Designing a minibinder against FabZ

The target is FabZ from Gammaproteobacteria, the 3-hydroxyacyl-[acyl-carrier-protein] dehydratase of fatty acid synthesis. The site combines loops and short helices rich in aromatic residues with a largely hydrophobic patch of strands.

Target sequence: MAIELDILKIQALLPHRYPFLLVDKVIACEAGSRLLAIKNVTYSEPFFEGYFPNKPIMSGVLILEAMAQTAGLLGFESAGGKPKDIICYLVGIDKAKFKRPVVPGDQLMIEARFLKHKHNLWLYECQASVDGKFVASAEIRYATVLLNLSKHKKGR

Starting binder, 81 residues, with two helices facing the site: DEALIRGIEAAIAHLERGVRRMSRRIAMLEARFRELRGMGEEHSWEGYEVRVEIAVLKTRIKRSEEKLAILRKRLAELRAQ

In silico complex, binder last:
């Protein structure tokens, strides 16, 4: 099943907004399994403000944030949209690796893959590349909690 | 309902601990940035990394606080039943 999400559909799934909504487009999704997203890196982005190196580099913390957003998109798309009855929150980011710098002009390709679900914990692996070359990877952990917005009384 | 209440309470506690941790980290980073500015290194690589991390953490705190508001409201509703 080929699924593409433009920025408006991404905004319907994620709460992030400018300047920290980092994912530009989803180009493929296999529900429950993996999702492929794009971040185009430009020099006009606000996180380069006031930074004067000979070679500006996208911060690793932003790469990790983009990975977390990509994993979140996989989770919500796999669930058929953002559930009204569930709160999802980031628990942690583990096993971060960075191999190559990311610079303005690069298109960061981010793949999120579902690893496992135990109770309310959801684990994803993310890998980022530019021009097919490995840039970074990490494991992203989310937790969910049910709100149960139904007004039914329950016995003890 | 007891399991539901305990789940919401656990999520609230986890988010509250996270907000406190991120707030302490921001305070440390802000102090470091003041040191860098005093040394003329505000626009260095380290200055850039500090500014970006502070901004990311502030955004994460804002999102956590929005979730806490929802969870606290729901917990109050469940306890009133």

All structures and binding effects here are model predictions and should not be taken as experimental findings. Each candidate is built on, and compared with, the parent sequence, meaning the best design so far. Replacements are always in the binder.

The first candidate combines L4W and V56A. Binder Leu4 lies against target Leu146, Leu147 and Asn148, and binder Val56 against target Phe20 and Val61. For this variant, binding probably deteriorates sharply, and no reliable complex emerges. Tryptophan may crowd one patch, or alanine may leave a gap at the other.

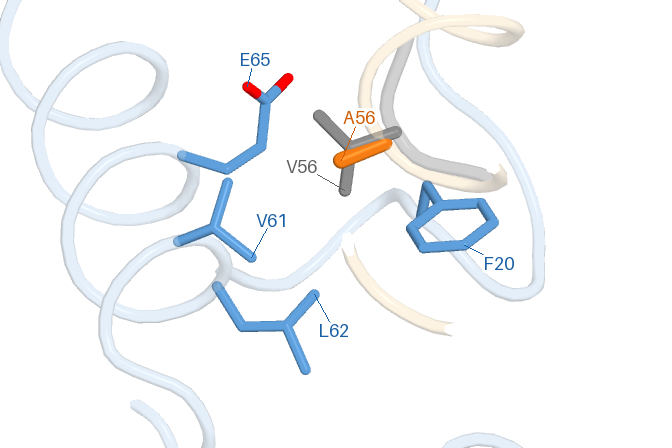
V56A overlaid on the parent's pose near target Phe20 and Val61, with the old side chain gray, the new one orange and target residues blue. In every panel, a dashed line is a polar contact in that particular model; the text follows the consensus of the predictions, so the two can differ.

Next come G7V and R51Y. Binder Gly7 grazes target Val145, while binder Arg51 hydrogen-bonds to the backbone of target Glu49. The likely effect is much weaker binding. The model cannot place this binder confidently, but tyrosine would struggle to reproduce arginine's bond, and valine adds bulk where there was no side chain.

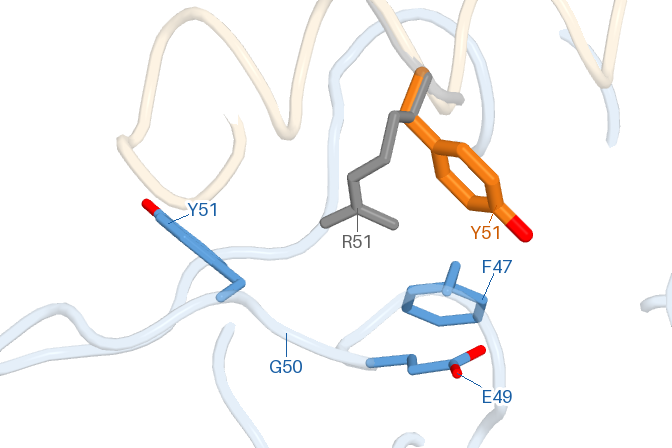
R51Y overlaid on the parent's pose near target Glu49, Gly50 and Tyr51.

I70Y and R74W alter the second helix, where Ile70 touches target Ile87 and Leu147, and Arg74 bonds to the backbone of target Leu147 and Asn148. The model predicts severely impaired binding, again without a dependable pose. The large rings may fit poorly, and tryptophan lacks arginine's flexible, polar reach.

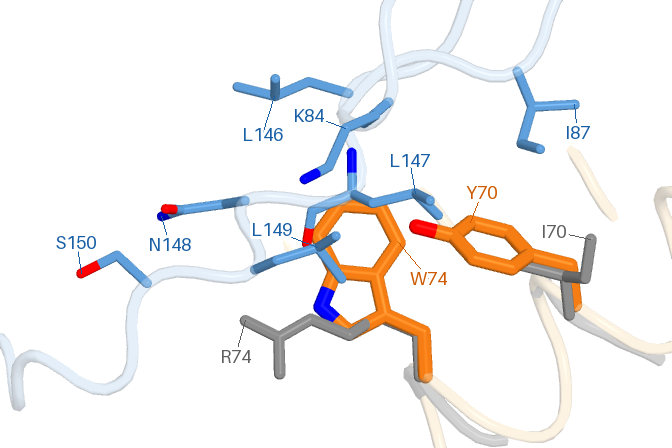
R74W and I70Y overlaid on the parent's pose near target Ile87, Leu147 and Asn148.

Another candidate carries E2Q, A11L, R51H and R74M. Binder Glu2 has no steady partner, Ala11 rests on target Tyr89 and Val145, and both arginines bond to target backbone. The predicted effect on binding is a large reduction. Binder Leu11 loses target Tyr89, while His51 and Met74 merely pack against target Tyr51 and Leu147, respectively. The missing hydrogen bonds plausibly contribute.

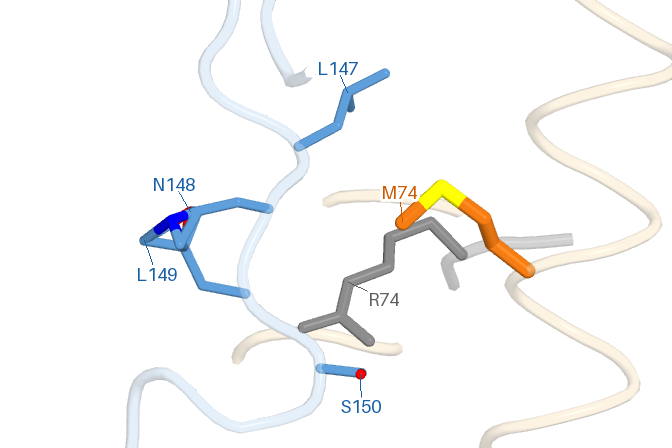
R74M beside target Leu147, Asn148 and Leu149.

H14E and A55L replace a histidine lying on target Tyr89 and Val91 and an alanine touching target Phe20. For this variant, binding probably improves. Binder Glu14 keeps the packing and adds a hydrogen bond to target Tyr89, while Leu55 offers target Phe20 more hydrophobic surface. Either could help, and both are carried into the new parent sequence.

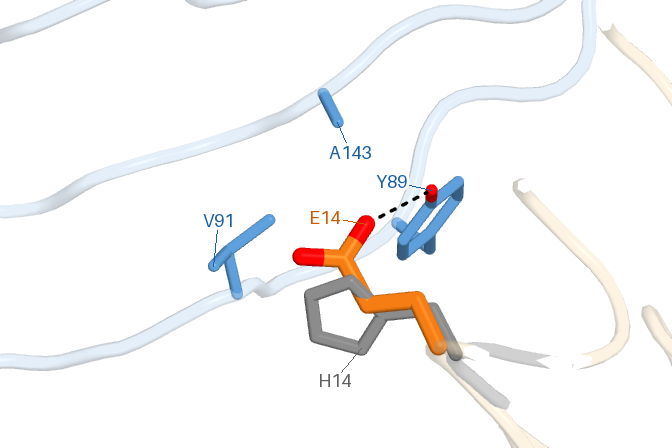
H14E beside target Tyr89 and Val91.

L4F and E14R change the leucine against target residues 146 to 149 and the glutamate bonded to target Tyr89. Binding likely gets far weaker, and the model settles on no convincing pose. This second aromatic at binder position 4 suggests limited room there, although the charge reversal cannot be excluded.

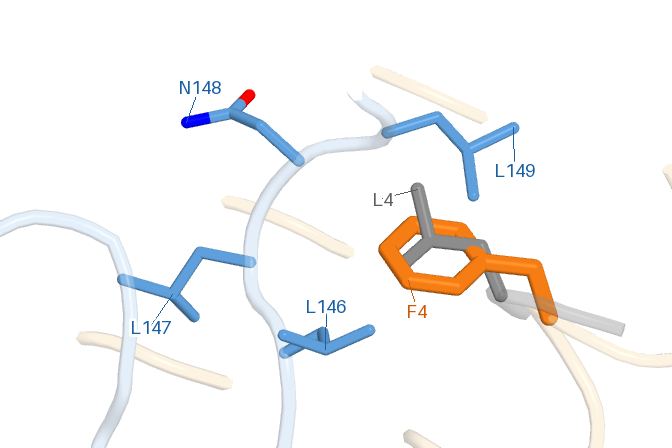
L4F overlaid on the parent's pose near target Leu146 to Leu149.

The next candidate has A11P, E14D, S44D and I70L. Binder Ala11 and Glu14 share target Tyr89, Ser44 brushes target Tyr51, and Ile70 meets target Ile87. The prediction is impaired binding. Binder Asp14 retains the hydrogen bond but no longer reaches target Val91. Pro11 keeps alanine's contacts, yet proline may distort the first helix, whose Leu4 loses target Leu146.

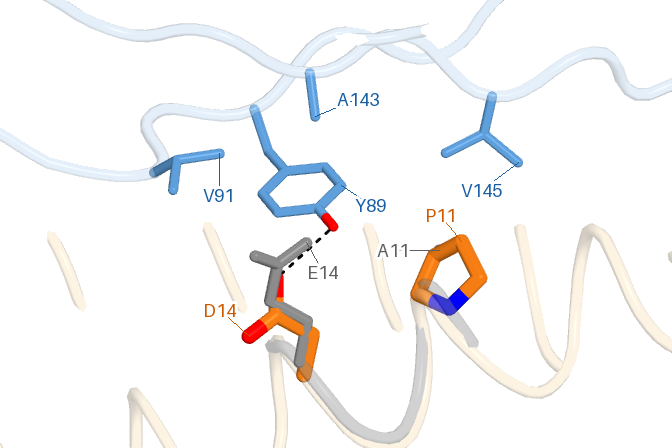
E14D and A11P beside target Tyr89, Val91 and Val145.

W45Y, T59N, E65R and K67I all fall in the second helix. Binder Trp45 covers target Tyr51 and Ile57, Thr59 touches target Phe20, and Glu65 has no lasting contact. Binder Lys67 lies along target Ile87 to Tyr89, bonding to the Cys88 backbone. The computed effect on binding is an improvement, and all four replacements enter the parent sequence. Binder Tyr45 keeps only target Tyr51, Asn59 stays on target Phe20, Arg65 remains free, and Ile67 keeps only target Ile87. These sparser contacts do not explain the gain, though isoleucine may suit that greasy patch better than lysine.

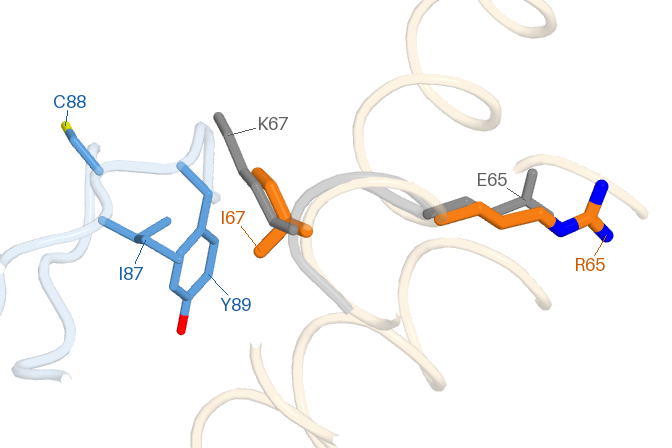
K67I and E65R, with target Ile87, Cys88 and Tyr89.

L4V, E53L, L55Y and L71M come together. Binder Leu4 sits on target Leu146 to Asn148, Glu53 on target Val61, Leu55 on target Phe20, and Leu71 on target Val145. For this variant, binding probably deteriorates. Binder Met71 gains contacts and Tyr55 keeps its partner, but Val4 loses target Leu147 and Asn148, and Leu53 hardly reaches target Val61. Leucine may simply fit position 4 better than larger or smaller residues.

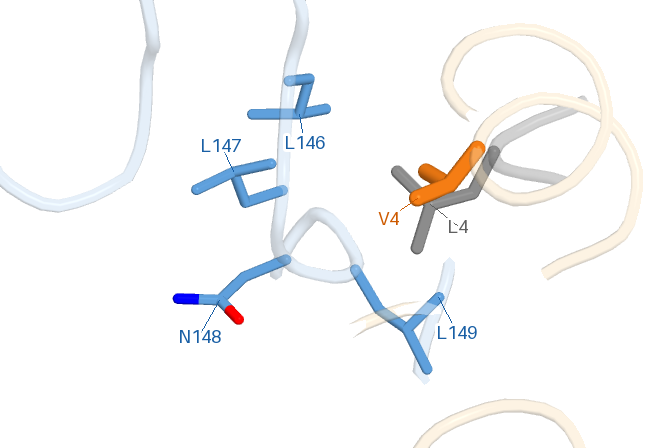
L4V beside target Leu146 to Leu149.

L55K and R63H replace residues resting on target Phe20 and Pro15, respectively. Binding is likely neither stronger nor weaker, so the parent sequence stays. Both contacts survive, with lysine's aliphatic stem presumably standing in for leucine.

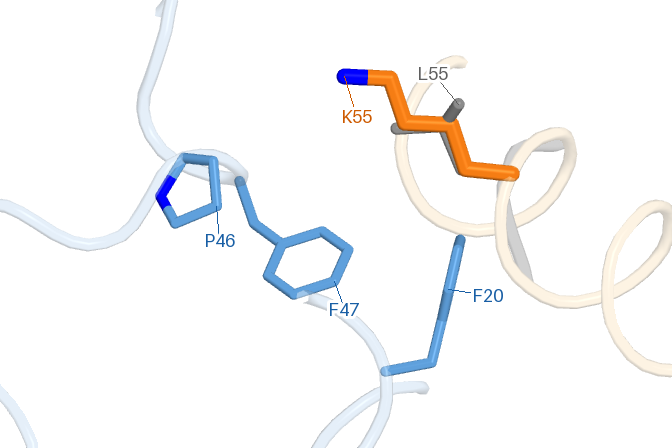
L55K beside target Phe20, Pro46 and Phe47.

Y48F and R74L follow. Binder Tyr48 nestles among target Phe48, Tyr51 and Ser59, bonding to the backbone of target Ile57 and Ser59, while binder Arg74 bonds to target Leu147 and Asn148. The model predicts impaired binding. Both new side chains still pack, but those hydrogen bonds all disappear, suggesting that hydrophobic contact alone is insufficient at one or both positions.

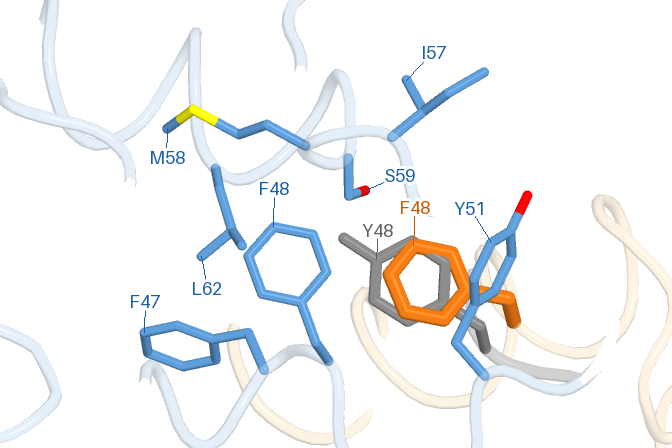
Y48F among target Phe48, Tyr51, Ile57 and Ser59.

N59E and R63E put acids where the binder touches target Phe20 and Pro15. The expected effect on binding is neutral. Binder Glu59 stays on target Phe20, while Glu63 leaves target Pro15 and only skims target His16, so the proline contact seems dispensable.

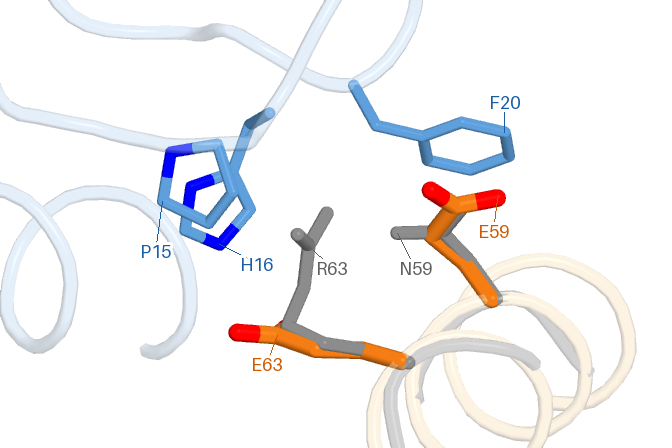
R63E and N59E beside target Pro15, His16 and Phe20.

E14K and Y45F alter the binder's partners for target Tyr89 and Tyr51, respectively. For this variant, binding probably persists essentially unchanged. Binder Phe45 still meets target Tyr51, but Lys14 touches only target Val91. The hydrogen bond to Tyr89 thus appears optional, which points toward L4F as the culprit when it accompanied E14R.

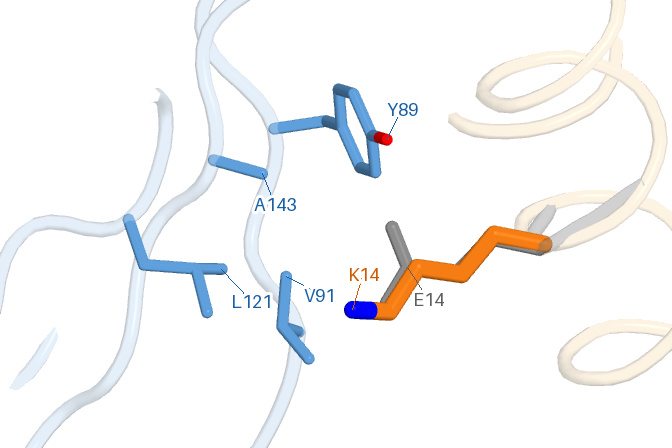
E14K beside target Tyr89 and Val91.

Another candidate combines Y45R, V52I, L55A and R63H. Binder Tyr45 touches target Tyr51, Val52 target Ser59 and Leu62, Leu55 target Phe20, and Arg63 target Pro15. Binding likely gets neither stronger nor weaker. Those contacts remain, with binder Ile52 adding target Phe47 and His63 adding target His16. Leucine at 55 seems inessential, unless the other replacements compensate.

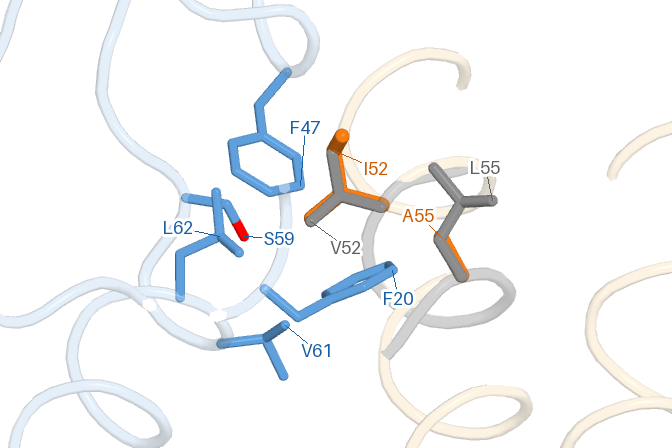
V52I and L55A near target Phe20, Phe47, Ser59 and Leu62.

A11I and L71Q change two residues that share target Val145, with Ala11 also touching target Tyr89. The prediction is impaired binding. Binder Ile11 loses target Tyr89, Gln71 makes only glancing contact, and Leu4 comes off target Leu146 to Asn148. Extra bulk at 11 may push the first helix away, and glutamine is probably a poor partner for valine.

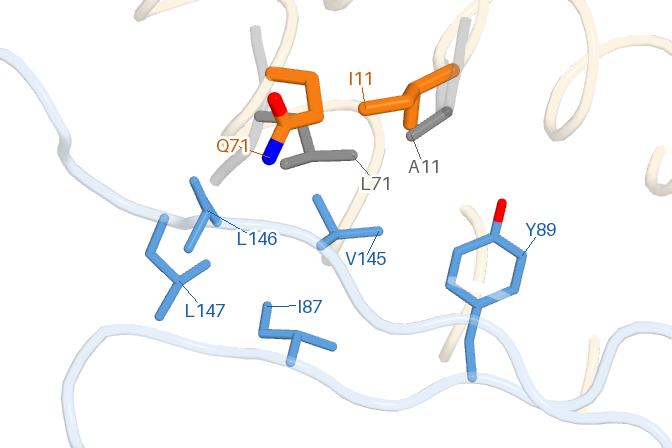
L71Q and A11I near target Tyr89, Val145 and Leu147.

E14Q, H43Y, N59E and R63E come next. Binder Glu14 bonds to target Tyr89, His43 bonds to the backbone of target Gly50 and Phe52, and Asn59 and Arg63 touch target Phe20 and Pro15. The predicted effect on binding is neutral. Binder Gln14 preserves its bond without a charge. Tyr43 keeps its packing but loses the bonds, perhaps offset by a new one from binder Glu63 to target His16.

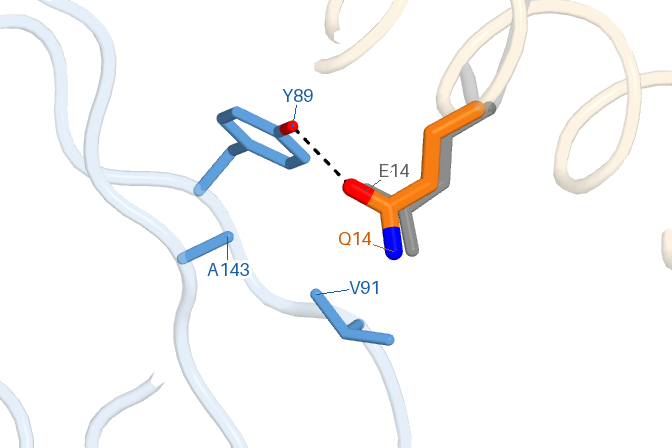
E14Q beside target Tyr89 and Val91.

The best design overall carries H14E, W45Y, A55L, T59N, E65R and K67I. It has a confidently modelled interface and is predicted to bind far better than the start.

Final sequence: DEALIRGIEAAIAELERGVRRMSRRIAMLEARFRELRGMGEEHSYEGYEVRVEILVLKNRIKRSREILAILRKRLAELRAQ

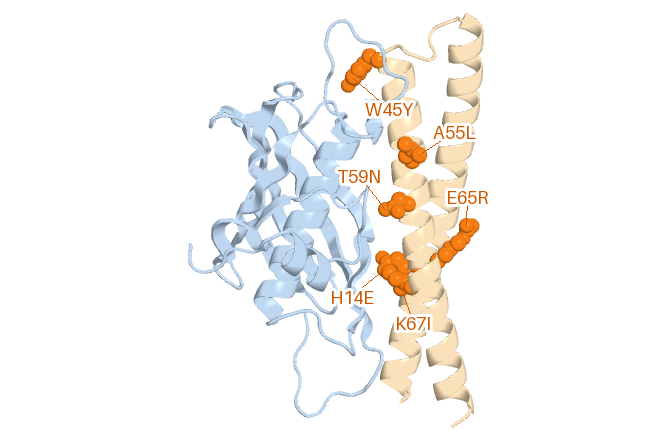
The final complex, with the target pale blue, the binder pale orange and side chains that differ from the start as orange spheres.

Since replacements always came in groups, the lessons for individual positions are inferences. Along the target's strands and the adjoining loop, the predictions favor a close hydrophobic fit from the binder: leucine at 4, alanine at 11, isoleucine at 67 and 70, and leucine at 71. They also favor binder side chains that bond to target backbone, namely Tyr48 toward Ile57 and Ser59, Arg51 toward Glu49, and Arg74 toward Leu147. Binder Val56 against target Val61 is worth keeping, as is the untested salt bridge from binder Arg60 to target Glu65.

Binder positions 14, 45, 55, 59 and 63 accept varied side chains, including charged ones. The predictions argue against aromatics at 4, bulk or proline at 11, and giving up the hydrogen bonds at 48, 51 and 74 for packing alone.